The target is a radical SAM core domain-containing protein from Saccharolobus shibatae.

Target sequence: MIIKSKIILKIELSKFFLYVTDNCNLLCEHCIYKPNIISGKLHKREIPLETALKLIYTFRKLGAIKLSILGGEPTLYGITNEWRDLLTLIYAAKKVYNYRYVRIVTNGLLIDKLLDKEEFKLLDEISFSIDGPTPEIHDKLRGRGTFKISVNNLIQSIKKRL

Starting binder sequence: MAEPWFRVGVELADRDDGEPDEFSLVNDDLTPEEVVEVFRAGFRAARAALREASGAESPAEVSRRALRAFRREGRRLLRRIRRRR

Computed backbone of the complex, before any changes:
Amino acid sequence: MIIKSKIILKIELSKFFLYVTDNCNLLCEHCIYKPNIISGKLHKREIPLETALKLIYTFRKLGAIKLSILGGEPTLYGITNEWRDLLTLIYAAKKVYNYRYVRIVTNGLLIDKLLDKEEFKLLDEISFSIDGPTPEIHDKLRGRGTFKISVNNLIQSIKKRL
Amino acid sequence: MAEPWFRVGVELADRDDGEPDEFSLVNDDLTPEEVVEVFRAGFRAARAALREASGAESPAEVSRRALRAFRREGRRLLRRIRRRR
Repeated sequence: MIIKSKIILKIELSKFFLYVTDNCNLLCEHCIYKPNIISGKLHKREIPLETALKLIYTFRKLGAIKLSILGGEPTLYGITNEWRDLLTLIYAAKKVYNYRYVRIVTNGLLIDKLLDKEEFKLLDEISFSIDGPTPEIHDKLRGRGTFKISVNNLIQSIKKRL
Repeated sequence: MAEPWFRVGVELADRDDGEPDEFSLVNDDLTPEEVVEVFRAGFRAARAALREASGAESPAEVSRRALRAFRREGRRLLRRIRRRR
């Protein structure tokens, strides 16, 4: 009996990256928006929620199974209305459009305010941007005091997920 | 009236022997419909390349050729869309 290894060659959309805002609450040394922030060109813009929902639906139907929510700082998305836009986006991605994996990439400064939101708990991953093993290294790159806040919020996230 | 803003990217995956390929649209000037049009054209080109694969080609060779077709067609349509403006 000959056992054949069947390799199915597909070009599949694995992950969709959606940048929901160009706004950020940090001025990092290597931020792609830093020149625009310093020059005043950044307009603090957000994707309209309806547009975001249309895009994640469409790319799900094209075959995406993972969604990464990014931006400048994505935890600023919808902050002025108690994160309604961010929370709706997460819920729709996970529960309505059935993405298998939904994550957010964040500097972590506002995460403690989001951990108890029911929609936020649907995230499969919270990816914290921590630059280096010490406050001295991290804070030089991301801003004073940000290591302590981000690490504390990471620890809280682990405890609440357990 | 606030103008819509977004940036999107995709990761193409599922090759047994390679790193995932990434194709992203890093610009602010496309509508959501134009973004979808570019990616759909890329997928059509990649699928056509897969259908033309011969038994003599390795899986890696077929995958690379399909990804090149994806990128080439996507960029071609992107240039066409931008010329309309």

All structures and binding effects described here are computed predictions, not measurements.

## Mutant 1

With binder Asp28 changed to Glu in a loop and Glu33 to Asp in the first helix, predicted binding is essentially unchanged. Both substitutions keep a negative charge and alter only its reach. Neither design can be placed reliably on the target, so there are no contacts to compare. The starting design remains the parent.

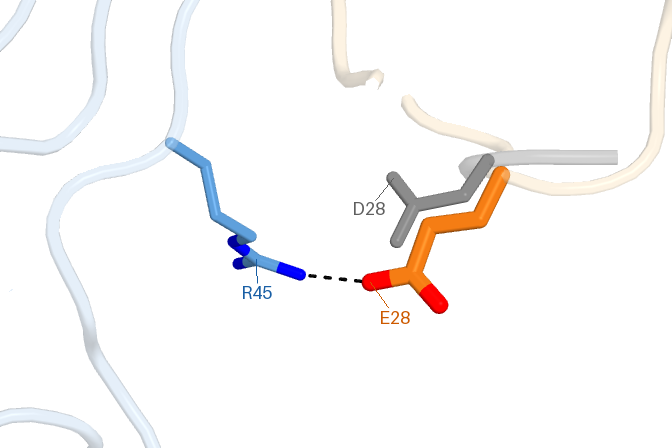
Asp28 to Glu near target Arg45, with the old binder laid onto the new pose, the old side chain gray, the new one orange and target residues blue. These views use one predicted model apiece and draw its polar contacts as dashes; the text goes by what most predictions agree on, which may be fewer bonds.

## Mutant 2

Once Arg7 to Lys and Phe43 to Met are made, the binder is predicted to grip the target far more tightly. A defined pose emerges. Lys7, in the first strand, lies against target Tyr19 and forms a backbone hydrogen bond with it, while Met43, in the first helix, meets target Ile11. Flexible methionine may fit this nonpolar spot better than a rigid ring, but neither substitution is tested alone. This mutant becomes the parent.

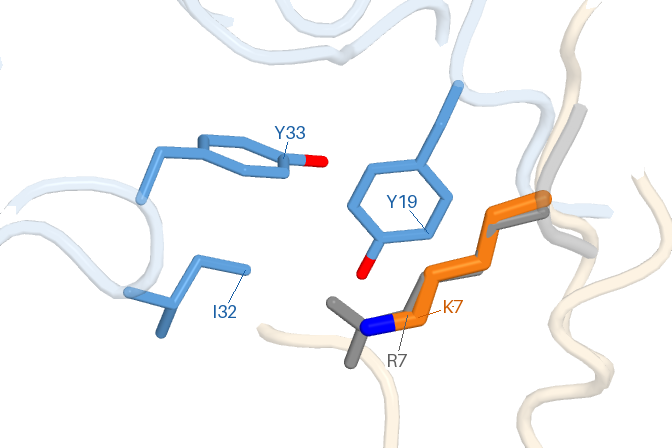
Arg7 to Lys, with target Tyr19, Ile32 and Tyr33.

## Mutant 3

Val8 to Leu with Met43 to Arg appears to impair predicted binding severely. In the parent, Val8 of the first strand rests against target Phe16, and Met43 against target Ile11. The mutant has no dependable pose. Leucine favors strands less than valine, and arginine brings charge to a nonpolar contact, so either could be responsible. The parent is kept.

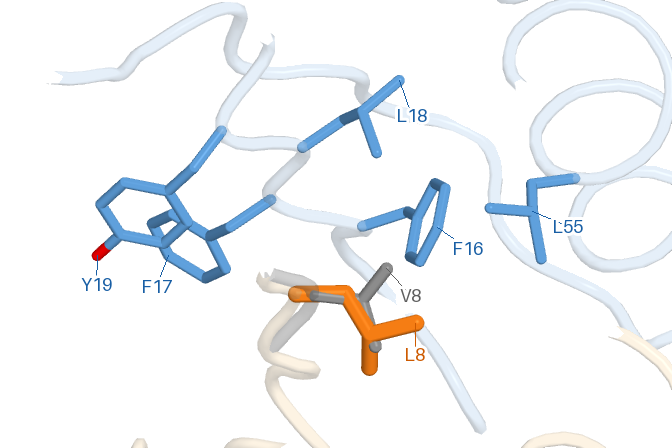
Val8 to Leu, with target Phe16, Phe17 and Leu18.

## Mutant 4

Engagement of the target by the Trp5 to Glu, Pro59 to Phe mutant is predicted to wane sharply, and its placement becomes uncertain. The parent's Trp5, in the N-terminal loop, touches target Tyr19, Val20, Thr21, Asp22 and Arg45 and forms backbone hydrogen bonds with target Glu46 and Ile47. Glutamate probably cannot replace so broad a surface. Pro59, in the second helix, only grazes target Leu9. Both substitutions are discarded.

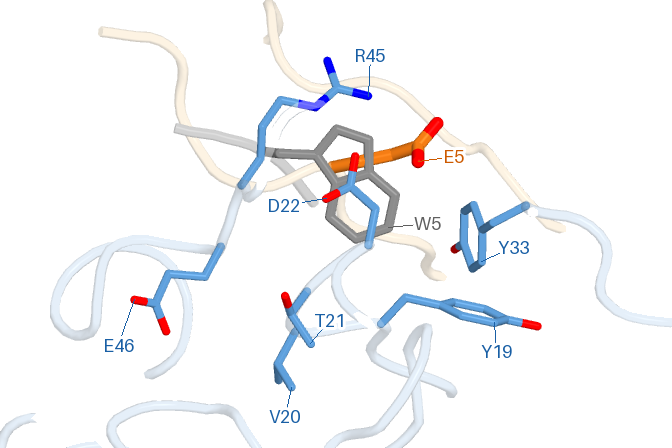
Trp5 to Glu, laid onto the parent's pose, with target Tyr19, Asp22 and Arg45.

## Mutant 5

For Ala2 to Arg with Trp5 to Phe, predicted binding is much weaker than the parent's. Phe5 still reaches target Thr21, Asp22 and Arg45 but loses target Tyr19 and Val20. The backbone bonds from binder positions 3 and 5 to target Glu46 also disappear, suggesting that a single ring anchors the loop less well. Arg2 gives up alanine's faint contacts with target Lys44 and Glu46. The parent stands.

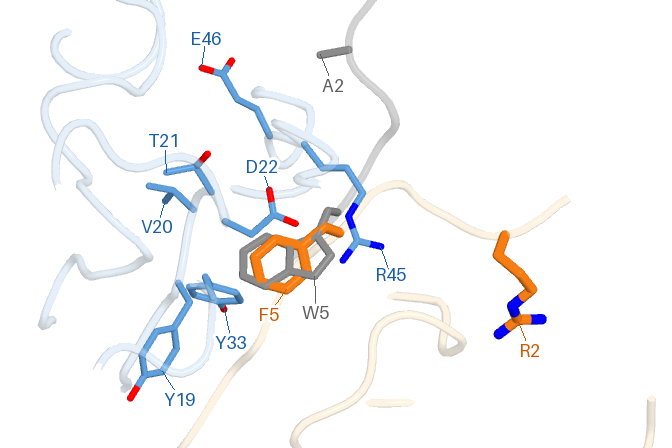
Trp5 to Phe and Ala2 to Arg, with target Tyr19, Val20 and Glu46.

## Mutant 6

Once Val8 to Ala and Glu11 to Asp are made in the first strand, the predicted grip is far looser. Ala8 still touches target Phe16. Asp11 keeps the backbone bonds to target Ser14 and Lys15 and the contact with target Phe17, but no longer lies along Lys15. Binder Ala13 also loses its backbone bond to target Glu12. Shorter side chains may support the strand pairing less well. Neither is retained.

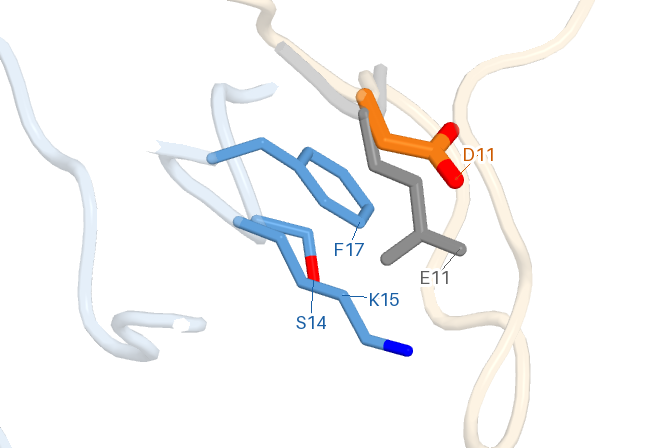
Glu11 to Asp, with target Ser14, Lys15 and Phe17.

## Mutant 7

Pro4 to His with Val8 to Leu appears to impair modelled binding greatly. The parent sets Pro4, in the N-terminal loop, against target Pro48 and Val8 against target Phe16, whereas the mutant cannot be positioned with confidence. Leu8 has now accompanied two large losses, although losing proline's rigidity could also matter here. The parent is unchanged.

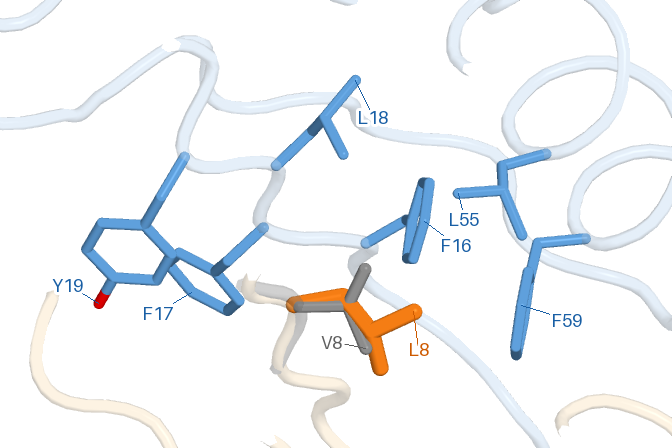
Val8 to Leu, with target Phe16, Leu18 and Leu55.

## Mutant 8

Engagement by the Glu11 to Thr, Gly18 to Pro mutant is predicted to fall steeply, leaving no reliable pose. Threonine is probably too short to lie along target Lys15 and Phe17 as Glu11 does. Gly18 has no lasting target contact, but proline could distort its loop. The two effects cannot be separated, and the parent is kept.

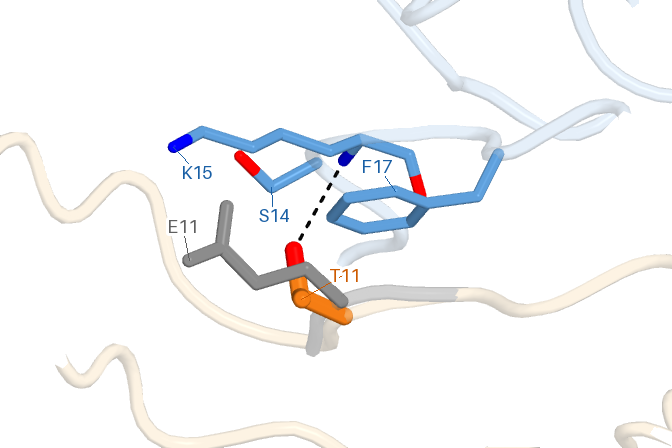
Glu11 to Thr, with target Ser14, Lys15 and Phe17.

## Mutant 9

For Val10 to Leu in the first strand and Pro32 to Trp in the first helix, predicted binding is weaker. Leu10 adds target Phe16 to valine's contacts with target Leu13 and Phe59. Trp32 adds target Lys54 to proline's contacts with target Thr51 and Leu55. These additions do not explain the loss, though the extra bulk may strain the fit. Both substitutions are dropped.

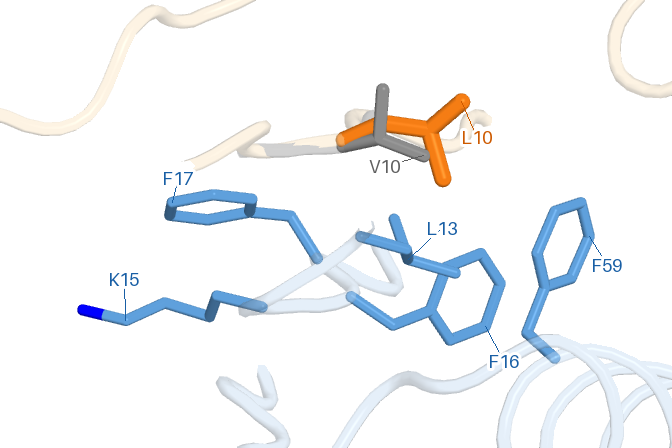
Val10 to Leu, with target Leu13, Phe16 and Phe59.

## Mutant 10

Once Trp5 to Asp and Ala66 to Met are made, the binder is expected to hold the target far more loosely. No trustworthy pose remains. Ala66, in the second helix, only brushes target Ile11 in the parent, so losing the broad Trp5 contact is the likelier cause, consistent with the Glu and Phe mutants at that position. The parent stays.

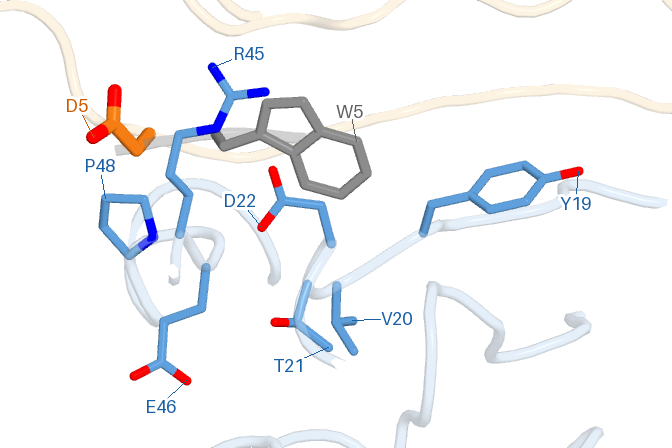
Trp5 to Asp, laid onto the parent's pose, with target Tyr19, Asp22 and Arg45.

## Mutant 11

Glu3 to Gln with Val10 to Ala appears to impair predicted binding markedly. Gln3 loses glutamate's contact with target Arg45 and backbone bond to target Glu46, and binder Trp5 loses its backbone bonds to the target. Ala10 only skims target Leu13 and Phe59, probably leaving this hydrophobic site underfilled. Binder Val35 also leaves target Phe59, and a new contact from Met43 to target Leu13 does not compensate. The parent is retained.

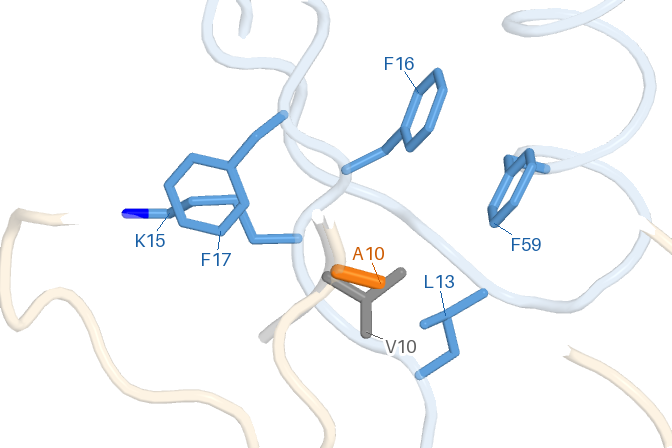
Val10 to Ala, with target Leu13, Phe16 and Phe59.

## Mutant 12

Engagement by the Val10 to Ala, Leu50 to Ile mutant is predicted to drop sharply. Ala10 makes only light contacts and misses target Phe59 altogether. Ile50, in the first helix, keeps target Leu9 and Ile11 but loses target Lys10. Binder Glu3 and Trp5 also lose their backbone bonds to target Glu46, suggesting that the disturbance spreads along the interface. Neither substitution is kept.

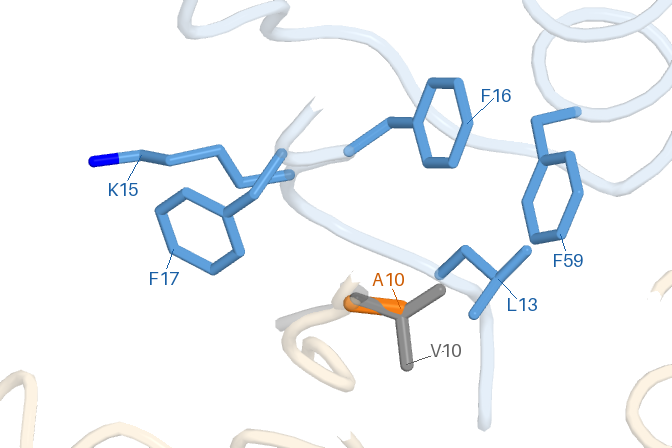
Val10 to Ala, with target Leu13, Phe17 and Phe59.

## Mutant 13

For Lys7 to Met with Glu19 to Pro, predicted binding is weaker. Met7 preserves both the backbone bond and the contact with target Tyr19, and binder loop position 19 has no persistent target contact in either design. The contacts therefore leave the loss unexplained, although the removed charges or a stiffer loop could contribute. The parent stands.

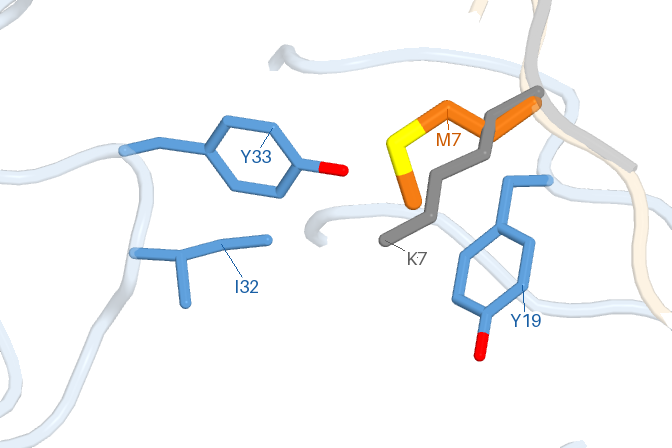
Lys7 to Met, with target Tyr19, Ile32 and Tyr33.

## Mutant 14

Once Phe6 to Leu and Asp28 to Glu are made, the predicted grip is looser than the parent's. Phe6, in the N-terminal loop, covers target Ile47, Thr51 and Leu55, whereas Leu6 only grazes Ile47 and Leu55. Glu28 loses aspartate's salt bridge to target Arg45, and binder Glu3 and Trp5 lose their backbone bonds to the target. Both ring area and the reach of the acid may matter. The mutant is set aside.

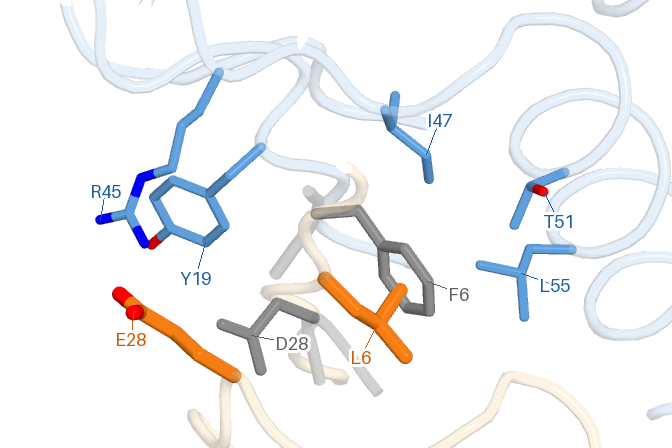
Phe6 to Leu and Asp28 to Glu, with target Arg45, Ile47, Thr51 and Leu55.

## Mutant 15

Glu11 to Arg with Ala13 to Met, both in the first strand, appears to impair predicted binding. The strand keeps its backbone pairing and gains hydrogen bonds to target Ser14, and Met13 reaches target Ile11. However, Arg11 brings positive charge close to target Lys15, and binder Phe39 loses target Leu13 and Leu62. Repulsion and lost hydrophobic contact plausibly outweigh the gains. The parent is kept.

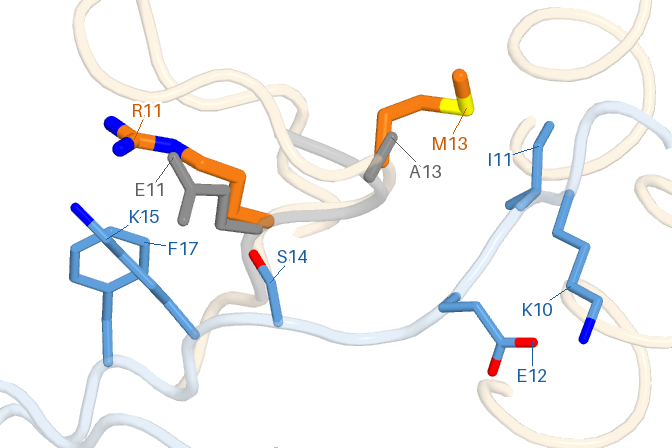
Glu11 to Arg and Ala13 to Met, with target Ile11, Ser14 and Lys15.

## Mutant 16

Engagement by the Phe6 to Tyr, Ala13 to Ile mutant is predicted to intensify. Tyr6 preserves the aromatic contact with target Ile47, Thr51 and Leu55. Ile13 keeps the backbone bond to target Glu12 and now touches target Ser14, and its branched side chain may stabilize the strand. Binder Asp16 and Ala66 gain contact with target Ile8 and Ile11, respectively, while Val36 loses target Thr58. The benefit cannot be assigned to one substitution, and both pass into the new parent.

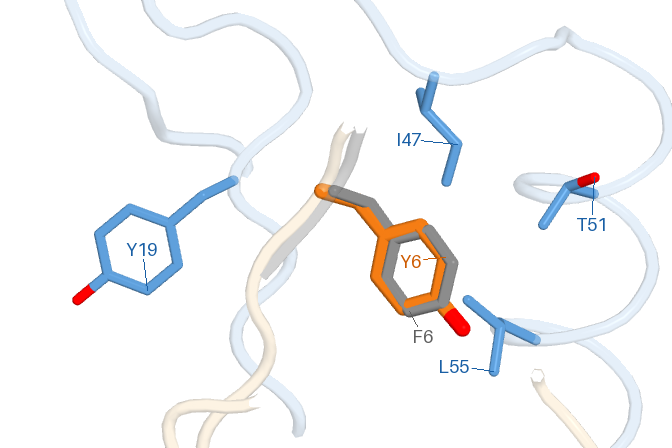
Phe6 to Tyr, with target Ile47, Thr51 and Leu55.

## Mutant 17

For Val10 to Ala with Glu33 to Asp, predicted binding is much weaker than the new parent's. Asp33 preserves the salt bridge to target Lys54, but Ala10 loses target Phe59 and only brushes target Leu13, making it the likelier cause. Binder Glu11 gains a salt bridge to target Lys15, while Arg47 and Ala66 lose their hold on target Ile11. Neither substitution is carried forward.

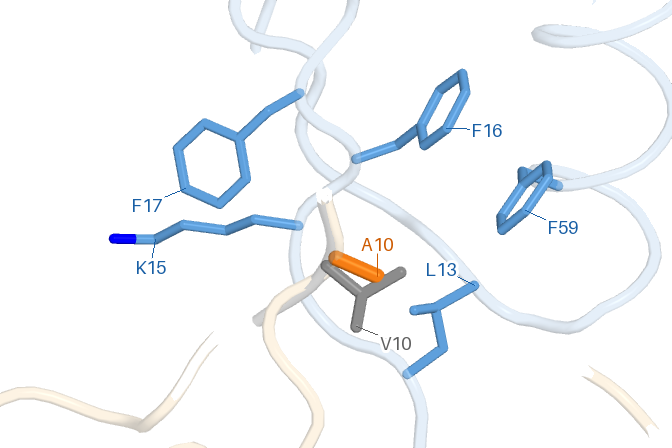
Val10 to Ala, with target Leu13, Lys15 and Phe59.

## Mutant 18

Once Pro4 to Val and Val10 to Ala are made, the binder is predicted to grip far more loosely, with no well-defined pose. The substitutions remove the proline that meets target Pro48 and shrink the side chain that meets target Leu13 and Phe59. Every Ala10 mutant fares much worse, which points to a need for valine's bulk, although each carries a second substitution. The parent is retained.

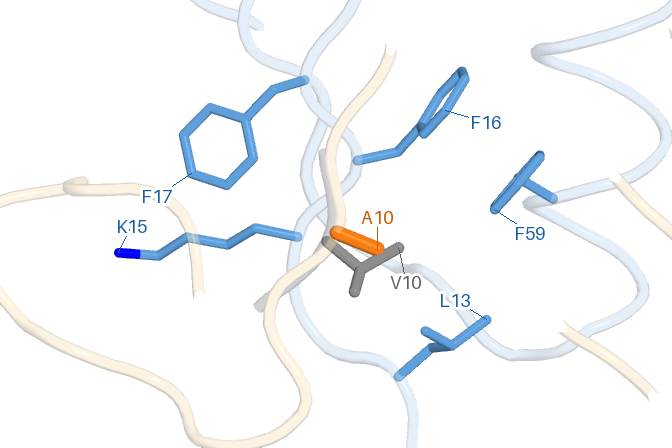
Val10 to Ala, with target Leu13, Phe16 and Phe59.

## Final design and target preferences

The best design is mutant 16, which carries Phe6 to Tyr, Arg7 to Lys, Ala13 to Ile and Phe43 to Met. Its modelled interface is confident, and its predicted binding is far better than the starting design's.

Final binder sequence: MAEPWYKVGVELIDRDDGEPDEFSLVNDDLTPEEVVEVFRAGMRAARAALREASGAESPAEVSRRALRAFRREGRRLLRRIRRRR

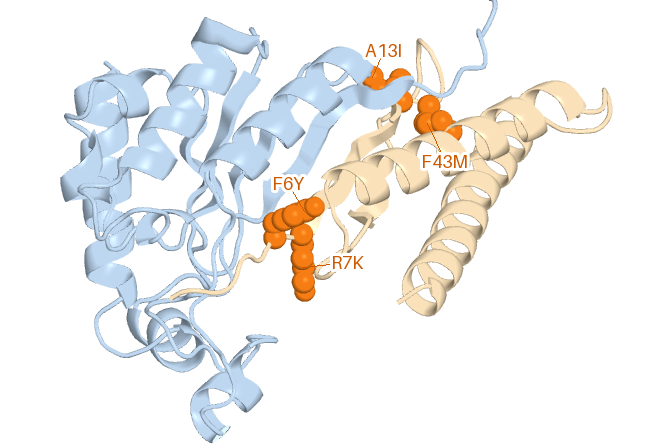
The final complex, with the target pale blue, the binder pale orange and side chains that differ from the start as orange spheres.

The predictions favor a binder strand that pairs through its backbone with the target from Glu12 to Tyr19. Along that strand, they favor Lys7 against target Tyr19, Val8 against target Phe16, Val10 against target Leu13 and Phe59, Glu11 beside target Lys15, and Ile13 against target Ser14. In the preceding loop, they favor Pro4, the large ring of Trp5, and an aromatic residue at position 6 over target Ile47, Thr51 and Leu55.

The binder's helices supply nonpolar side chains, with Val35 and Phe39 at target Phe59, and Met43 and Leu50 at target Ile11. Acidic binder residues 16 and 33 pair with target Lys10 and Lys54.

The predictions disfavor smaller or acidic replacements for Trp5, alanine or leucine at binder positions 8 and 10, shorter side chains at position 11, and positive charge at 11 or 43. Because the substitutions all come in pairs, these preferences are inferences, best supported where several mutants agree.